Target, a bacterial response regulatory domain-containing protein: MKTILIVEDERAIAALLSTVLEDEGYRVVMATNGREGLTRLAESLPNLILCDVMMPLLDGIEMCRTLQTNPAYRSVPIVLMTAARRSFSRDHCNYATVLYKPFELDRLLETVAHLIGGTDS

Starting nanobody, numbered sequentially along the chain: EVQLVESGGGVVQPGRSLRLSCAASGFTIRYSYMHWVRQAPGKGLEWIGYIDSGGRTDYNPSLKSLVTISRDDSTNTLYLQMNSLRAEDTAIYYCAKEEYYISSYGYRAGLAYWGKGTLVTVSS

The predicted pose of the binder on its target:
Amino acid sequence: MKTILIVEDERAIAALLSTVLEDEGYRVVMATNGREGLTRLAESLPNLILCDVMMPLLDGIEMCRTLQTNPAYRSVPIVLMTAARRSFSRDHCNYATVLYKPFELDRLLETVAHLIGGTDS
Amino acid sequence: EVQLVESGGGVVQPGRSLRLSCAASGFTIRYSYMHWVRQAPGKGLEWIGYIDSGGRTDYNPSLKSLVTISRDDSTNTLYLQMNSLRAEDTAIYYCAKEEYYISSYGYRAGLAYWGKGTLVTVSS
């Protein structure tokens, strides 16, 4: 069973994403900010991180940059979610892809499946 | 462009079975929430059921024993199997795609895309 860490401060969005990803057969771990996200990562390594860029305390780009300094986390794909329509330097954050808000849920599900989908054994 | 095209309707005798198809284009049905809805002559819309992205189904309790929703991901097609058809099942049958739009402050959901429908007439 593959595990997804969702880092999202908007509770309605986090609840929706958790529900639909669990329905797809993923285990979901949630964090409401980047600092809590790092705590969850220290507890167990997920197969993918869905991370909102704009969060209080520690934003998603800073969380991503922190993870890149640790070899244990470098192989975990990070998907950023953002309203900002600017490019993000991969030198600061080696994200797998970006979902630009607003986006349709089926695009998120398809993105996750492309990056980590397949038969769980 | 999202398009939904229903087919398989027609005149059928009471007690028979019928399978309706909904050909989808412009999106991948595998990751979508899809619904069947019908409208009998002179009546409002009646929800039949849905299939979610994970393939789980739920149905209108009054119809649950008579219908089955499935999909074929390889052909991007949604199906409605109807059994033991009755005159009261005469209706226009629609497939519909549910949309969830995720924004900075929340999400919106609704049945945003509909087919034109296919008519099923149950008569002897």

All structures and binding effects described here are computational predictions, and none comes from an experiment.

## Variant 1: Thr28His and Ile102Gln

Combining Thr28His in CDR1 with Ile102Gln in CDR3 is predicted to be deleterious. In the starting design, binder Thr28 only grazes target Glu110, whereas Ile102 packs against target Ile13, Leu16, Phe103 and Leu105 and shares a backbone hydrogen bond with Phe103. The variant cannot be placed reliably on the target. A polar amide probably suits this hydrophobic patch poorly, though either replacement could be responsible. The starting design remains the baseline.

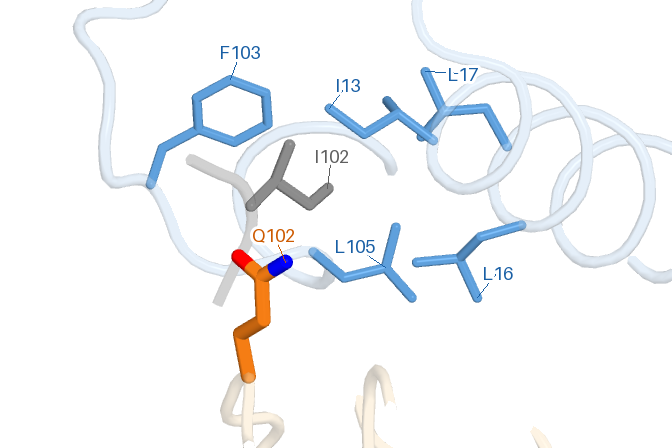
Ile102Gln overlaid on the earlier design's pose, with the old side chain gray, the new one orange, and target Ile13, Leu16, Leu17, Phe103 and Leu105 blue. Throughout, dashed lines are the polar contacts of just the one model drawn; the text follows the consensus of the predictions, so the two can differ.

## Variant 2: Arg30Tyr

Arg30Tyr, in CDR1, is predicted to be deleterious and is not kept. Binder Arg30 forms a salt bridge with Glu24 on a target helix. Tyrosine can donate a hydrogen bond but has no positive charge to offer the carboxylate. Loss of the ion pair is a likely cause, although the variant's binding geometry is uncertain.

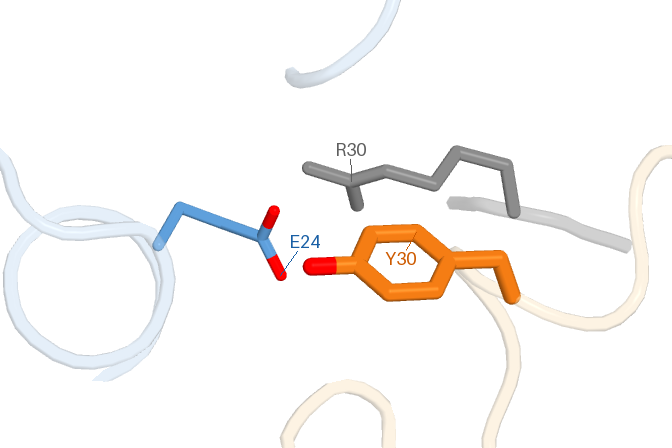
Arg30Tyr beside target Glu24.

## Variant 3: Lys97Leu

The prediction for Lys97Leu in CDR3 is deleterious, so the baseline stands. Binder Lys97 makes salt bridges to target Glu104 and Asp106. No dependable model of the new complex emerges, but leucine cannot pair with either acid and would presumably leave their charges uncompensated.

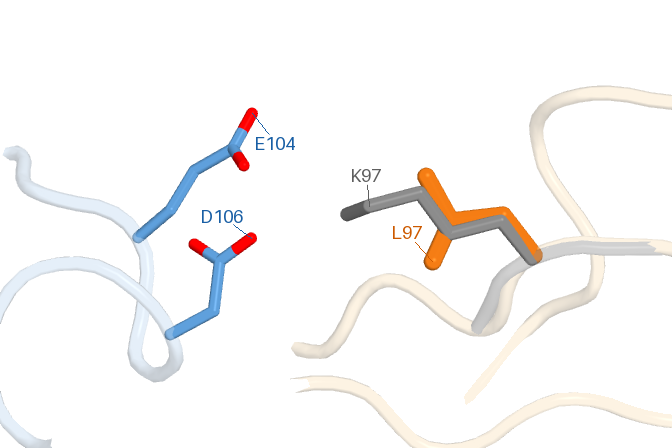
Lys97Leu laid onto the earlier design's pose, with target Glu104 and Asp106.

## Variant 4: Tyr31Arg and Ile102Phe

Together, Tyr31Arg in CDR1 and Ile102Phe in CDR3 are predicted to be deleterious, and both are dropped. Binder Tyr31 lies against target Asp106, Leu109, Glu110 and Ala113, while Ile102 occupies the hydrophobic patch. The new contacts cannot be assigned with confidence. Arginine might complement the acids but gives up the aromatic ring, and phenylalanine may be the wrong shape for the patch. Their effects cannot be separated.

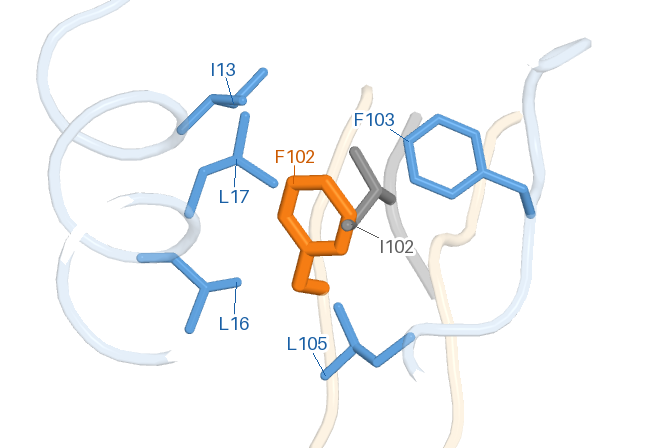
Ile102Phe among target Ile13, Leu16, Leu17, Phe103 and Leu105.

## Variant 5: Tyr31Phe

Tyr31Phe in CDR1 is predicted to be beneficial and enters the baseline. Binder Phe31 rests on the same helical surface as tyrosine, formed by target Asp106, Leu109, Glu110 and Ala113. The ring therefore seems sufficient for packing, and removing the hydroxyl may lower the cost of shielding it from water. Elsewhere, a close approach between the negative charges of binder Asp52 and target Asp23 disappears from this model, which may also contribute.

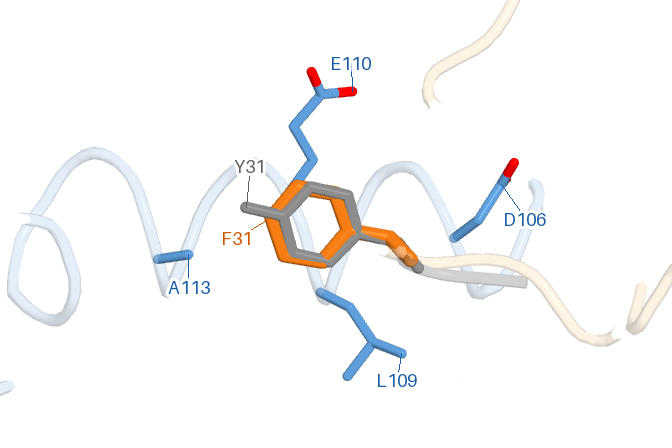
Tyr31Phe with target Asp106, Leu109, Glu110 and Ala113.

## Variant 6: Gly54Tyr

A deleterious effect is predicted for Gly54Tyr in CDR2, and glycine stays. Binder Gly54 makes only light contact with target Glu24 in the baseline, though its backbone hydrogen bonds to that residue in the starting design. The variant has no trustworthy pose. A bulky ring may crowd the site, or the loop may need backbone angles that favor glycine.

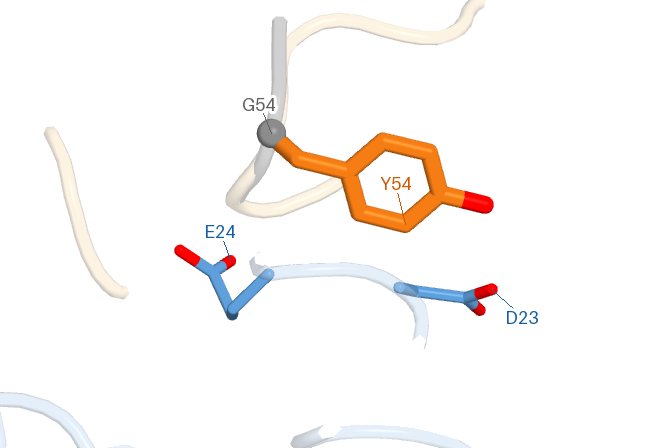
Gly54Tyr near target Asp23 and Glu24.

## Variant 7: Arg30Lys

Arg30Lys in CDR1 is predicted to be strongly deleterious and is set aside. The baseline has a salt bridge from binder Arg30 to target Glu24, while the placement of the lysine variant is unresolved. Since both lysine and tyrosine fare worse, positive charge alone appears insufficient. Arginine's longer reach and flat guanidinium group, which can engage both carboxylate oxygens, may be what matters.

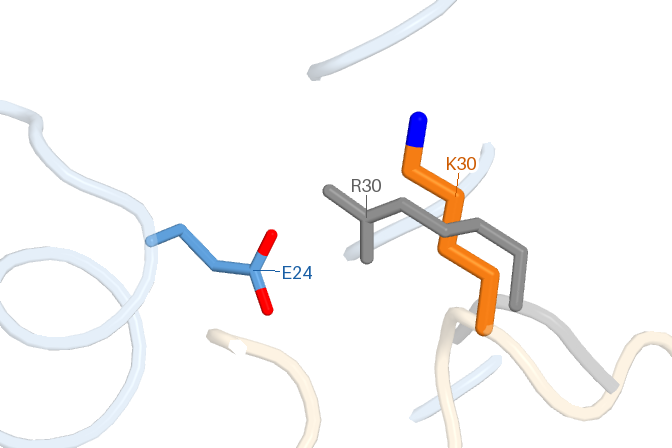
Arg30Lys beside target Glu24.

## Variant 8: Tyr107Met

In CDR3, Tyr107Met is predicted to be deleterious, leaving the baseline unchanged. Binder Tyr107 covers Ala12 and Leu16 on a target helix. The methionine model is too uncertain to read contacts from. Methionine is hydrophobic, but its narrow, flexible chain may cover this surface less effectively than a rigid ring.

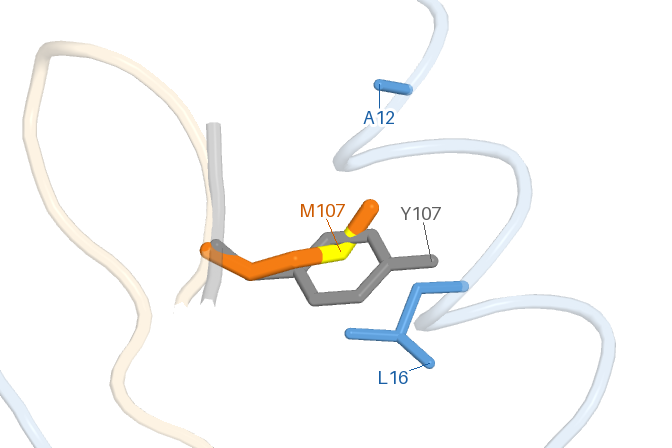
Tyr107Met with target Ala12 and Leu16.

## Variant 9: Ile102Val

The CDR3 replacement Ile102Val is predicted to be deleterious, so isoleucine is retained. Binder Ile102 reaches target Ile13, Leu16, Phe103 and Leu105. Valine keeps the branching and hydrophobic character and is just one carbon smaller, yet it yields no reliable complex. This isolated change suggests that the patch is sensitive to how completely it is filled.

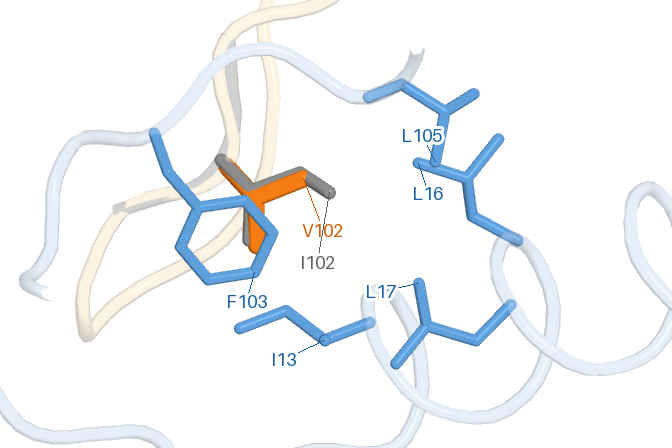
Ile102Val among target Ile13, Leu16, Leu17, Phe103 and Leu105.

## Variant 10: Ile102Asn and Ser103Tyr

The adjacent CDR3 replacements Ile102Asn and Ser103Tyr are predicted to be strongly deleterious, and neither is kept. Binder Ile102 sits in the hydrophobic patch, while Ser103 only brushes target Ile13 and Lys101. Where the new side chains would lie is unclear. A short, polar asparagine plausibly sacrifices the packing, consistent with the other variants at 102, but the added bulk of tyrosine may share the blame.

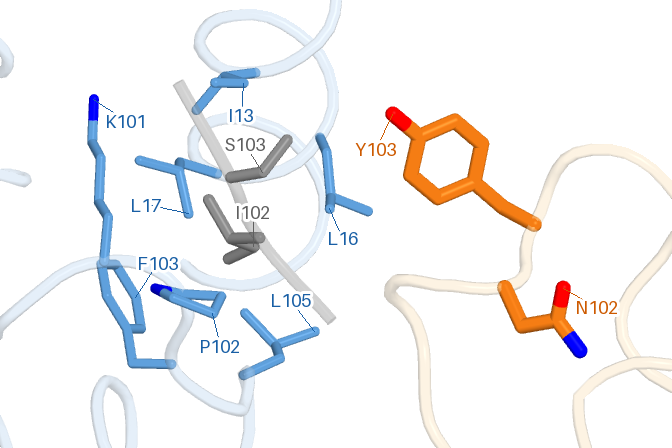
Ile102Asn and Ser103Tyr superimposed on the earlier design's pose, with target residues including Ile13, Leu16, Lys101, Phe103 and Leu105.

## Variant 11: Tyr101Ile

A beneficial effect is predicted for Tyr101Ile in CDR3, and this variant becomes the baseline. Both the old and new binder side chains pack against target Glu104, so the contacts do not explain the gain. One possibility is that β-branched isoleucine favors an extended backbone, supporting the main-chain hydrogen bonds from binder residues 100 and 102 to target Leu105 and Phe103.

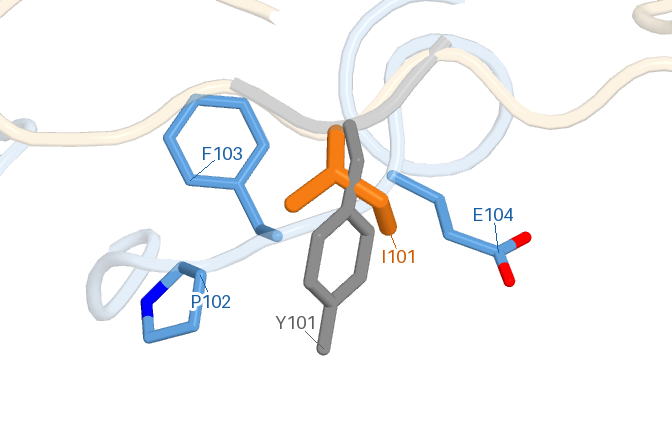
Tyr101Ile alongside target Pro102, Phe103 and Glu104.

## Variant 12: Ile101Tyr and Ser103Gly

Pairing Ile101Tyr with Ser103Gly in CDR3 is predicted to be deleterious, and the baseline holds. The restored binder Tyr101 keeps the packing on target Glu104 and adds a hydrogen bond to it. Binder Gly103, like serine, skims target Ile13 and Lys101, and now Pro102 as well. Meanwhile, binder Ile102 loses its packing against target Leu105. The reversion, a more flexible loop or both may be responsible, and the extra hydrogen bond evidently does not compensate.

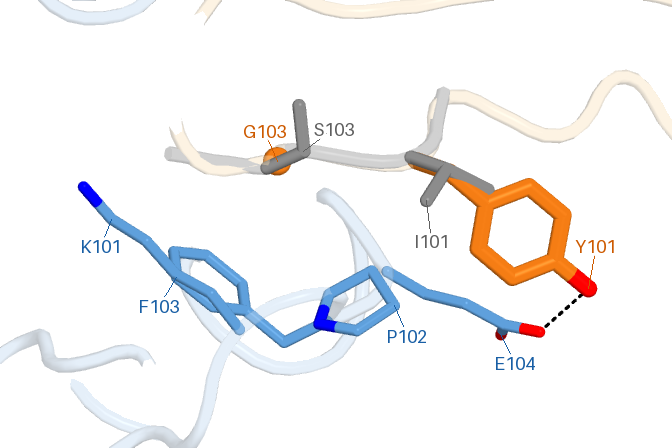
Ile101Tyr and Ser103Gly with target Lys101, Pro102, Phe103 and Glu104.

## Variant 13: Asp52Arg and Tyr100Trp

Asp52Arg in CDR2 with Tyr100Trp in CDR3 is predicted to be strongly beneficial, and both are carried forward. In the current baseline, binder Asp52 sits close to the similarly charged target Asp23. Arg52 forms a salt bridge there instead, although binder Arg56 stops packing against Asp23. Binder Trp100 preserves tyrosine's packing on target Leu16 and Leu105 and the backbone hydrogen bond with Leu105. Turning repulsion into attraction is the likelier source of the gain, but this pair alone cannot establish that.

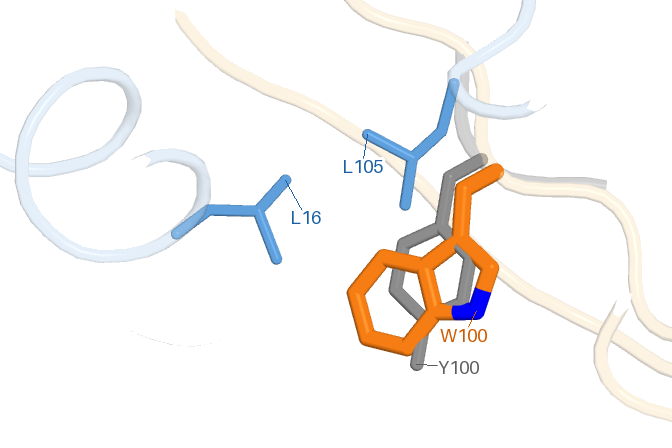
Tyr100Trp with target Leu16 and Leu105.

## Variant 14: Trp100Ile and Ser104Gln

The CDR3 pair Trp100Ile and Ser104Gln is predicted to be beneficial and joins the baseline. Binder Ile100 gives up packing on target Leu16 but keeps both the packing and the backbone hydrogen bond with Leu105. Binder Ser104 has only glancing contacts with target Glu10, Ile13, Ala83 and Lys101, whereas the longer Gln104 settles against Ala83. Either replacement could supply the gain, but an aromatic ring at 100 appears dispensable in this setting.

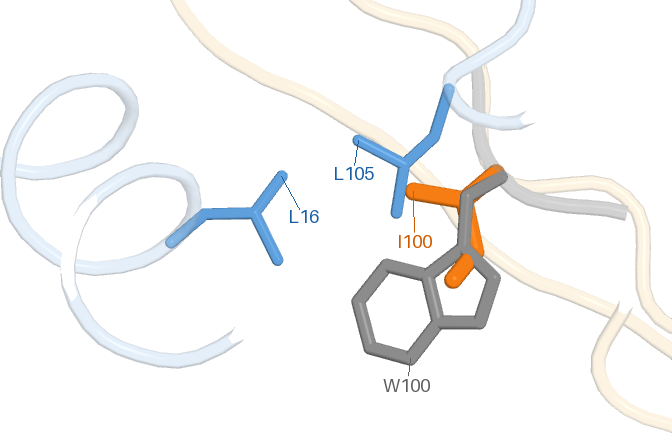
Trp100Ile with target Leu16 and Leu105.

## Variant 15: Phe31Thr and Tyr105Phe

For Phe31Thr in CDR1 with Tyr105Phe in CDR3, the predicted effect is strongly deleterious, and both are discarded. Binder Phe31 packs across target Asp106, Leu109, Glu110 and Ala113, but Thr31 hardly reaches Glu24, Asp106 and Leu109. The backbone hydrogen bond from binder Gly54 to target Glu24 is also lost. Binder residue 105 stays peripheral, with tyrosine grazing target Glu10 and Ile13 and phenylalanine only Glu10. Lost packing at 31 is the more plausible cause, though it is not isolated here.

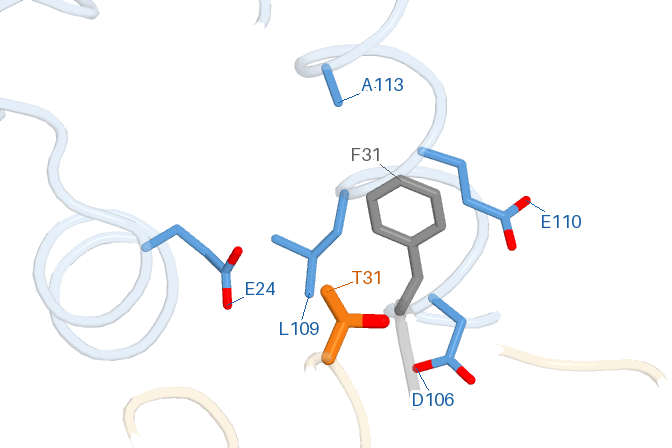
Phe31Thr with target Glu24, Asp106, Leu109, Glu110 and Ala113.

## Variant 16: Arg52Asp

The CDR2 reversion Arg52Asp is predicted to be strongly deleterious, so arginine remains. The binder's salt bridge from position 52 to target Asp23 gives way to neighboring negative charges. Because this replacement is made alone, it supports the inference that charge complementarity at 52 accounts for much of the gain in variant 13.

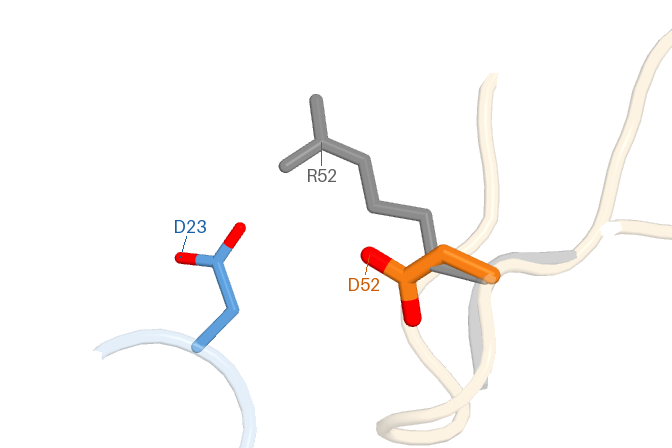
Arg52Asp beside target Asp23.

## Variant 17: Phe31Gln

Phe31Gln in CDR1 is predicted to be strongly deleterious and is not adopted. Binder Gln31 makes only faint contact with target Asp106, Leu109, Glu110 and Ala113, where phenylalanine packs. Binder Lys97 also loses its salt bridge to target Glu104. A flexible polar side chain seems a poor substitute for the ring, which may help hold neighboring interactions in place as well as covering the helix.

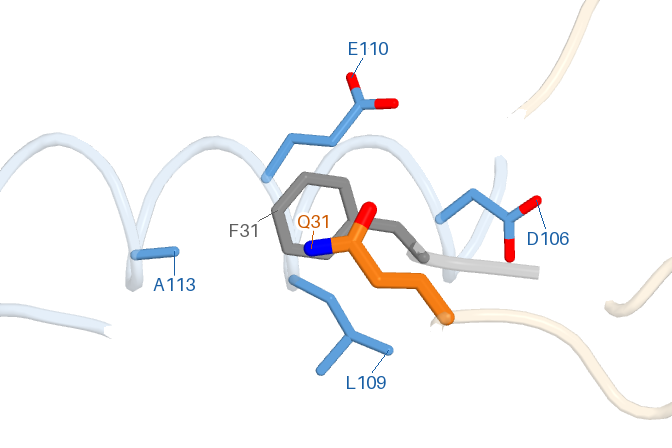
Phe31Gln with target Asp106, Leu109, Glu110 and Ala113.

## Final design

The best design overall is variant 14: EVQLVESGGGVVQPGRSLRLSCAASGFTIRFSYMHWVRQAPGKGLEWIGYIRSGGRTDYNPSLKSLVTISRDDSTNTLYLQMNSLRAEDTAIYYCAKEEIIISQYGYRAGLAYWGKGTLVTVSS

It differs from the start by Tyr31Phe, Asp52Arg, Tyr100Ile, Tyr101Ile and Ser104Gln. Together these replacements are predicted to be strongly beneficial, and the interface is modelled with confidence.

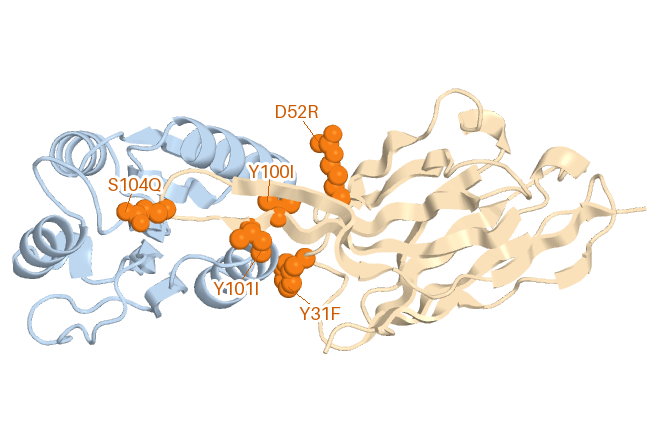
The whole final complex, with the target pale blue, the binder pale orange and the side chains that differ from the start as orange spheres.

## What the predictions favor

The predictions favor positive side chains opposite the target's acids: binder Arg30 against Glu24, Arg52 against Asp23, and Lys97 against Glu104 and Asp106. Binder Arg56 also pairs with target Asp23, while binder Ser32 and Ser53 hydrogen bond to target Asp106 and Glu24, respectively, although no variant tests these positions.

For packing, the preferred binder residues are Phe31 on the target helix around Leu109, Ile102 in the patch formed by target Ile13, Leu16, Phe103 and Leu105, and Tyr107 over target Ala12 and Leu16. The backbone at binder positions 100 and 102 pairs with the target's main chain, and isoleucine is preferred to tyrosine between them at 101. Binder Ile100 and Gln104 are supported only as a pair.

On the binder, the predictions argue against an acid at 52, leucine at 97, a bulky replacement for Gly54, and small or flexible polar residues at 31. Even conservative replacements such as Arg30Lys and Ile102Val are disfavored, suggesting that this target needs side chains matched in reach and shape as well as in charge and hydrophobicity.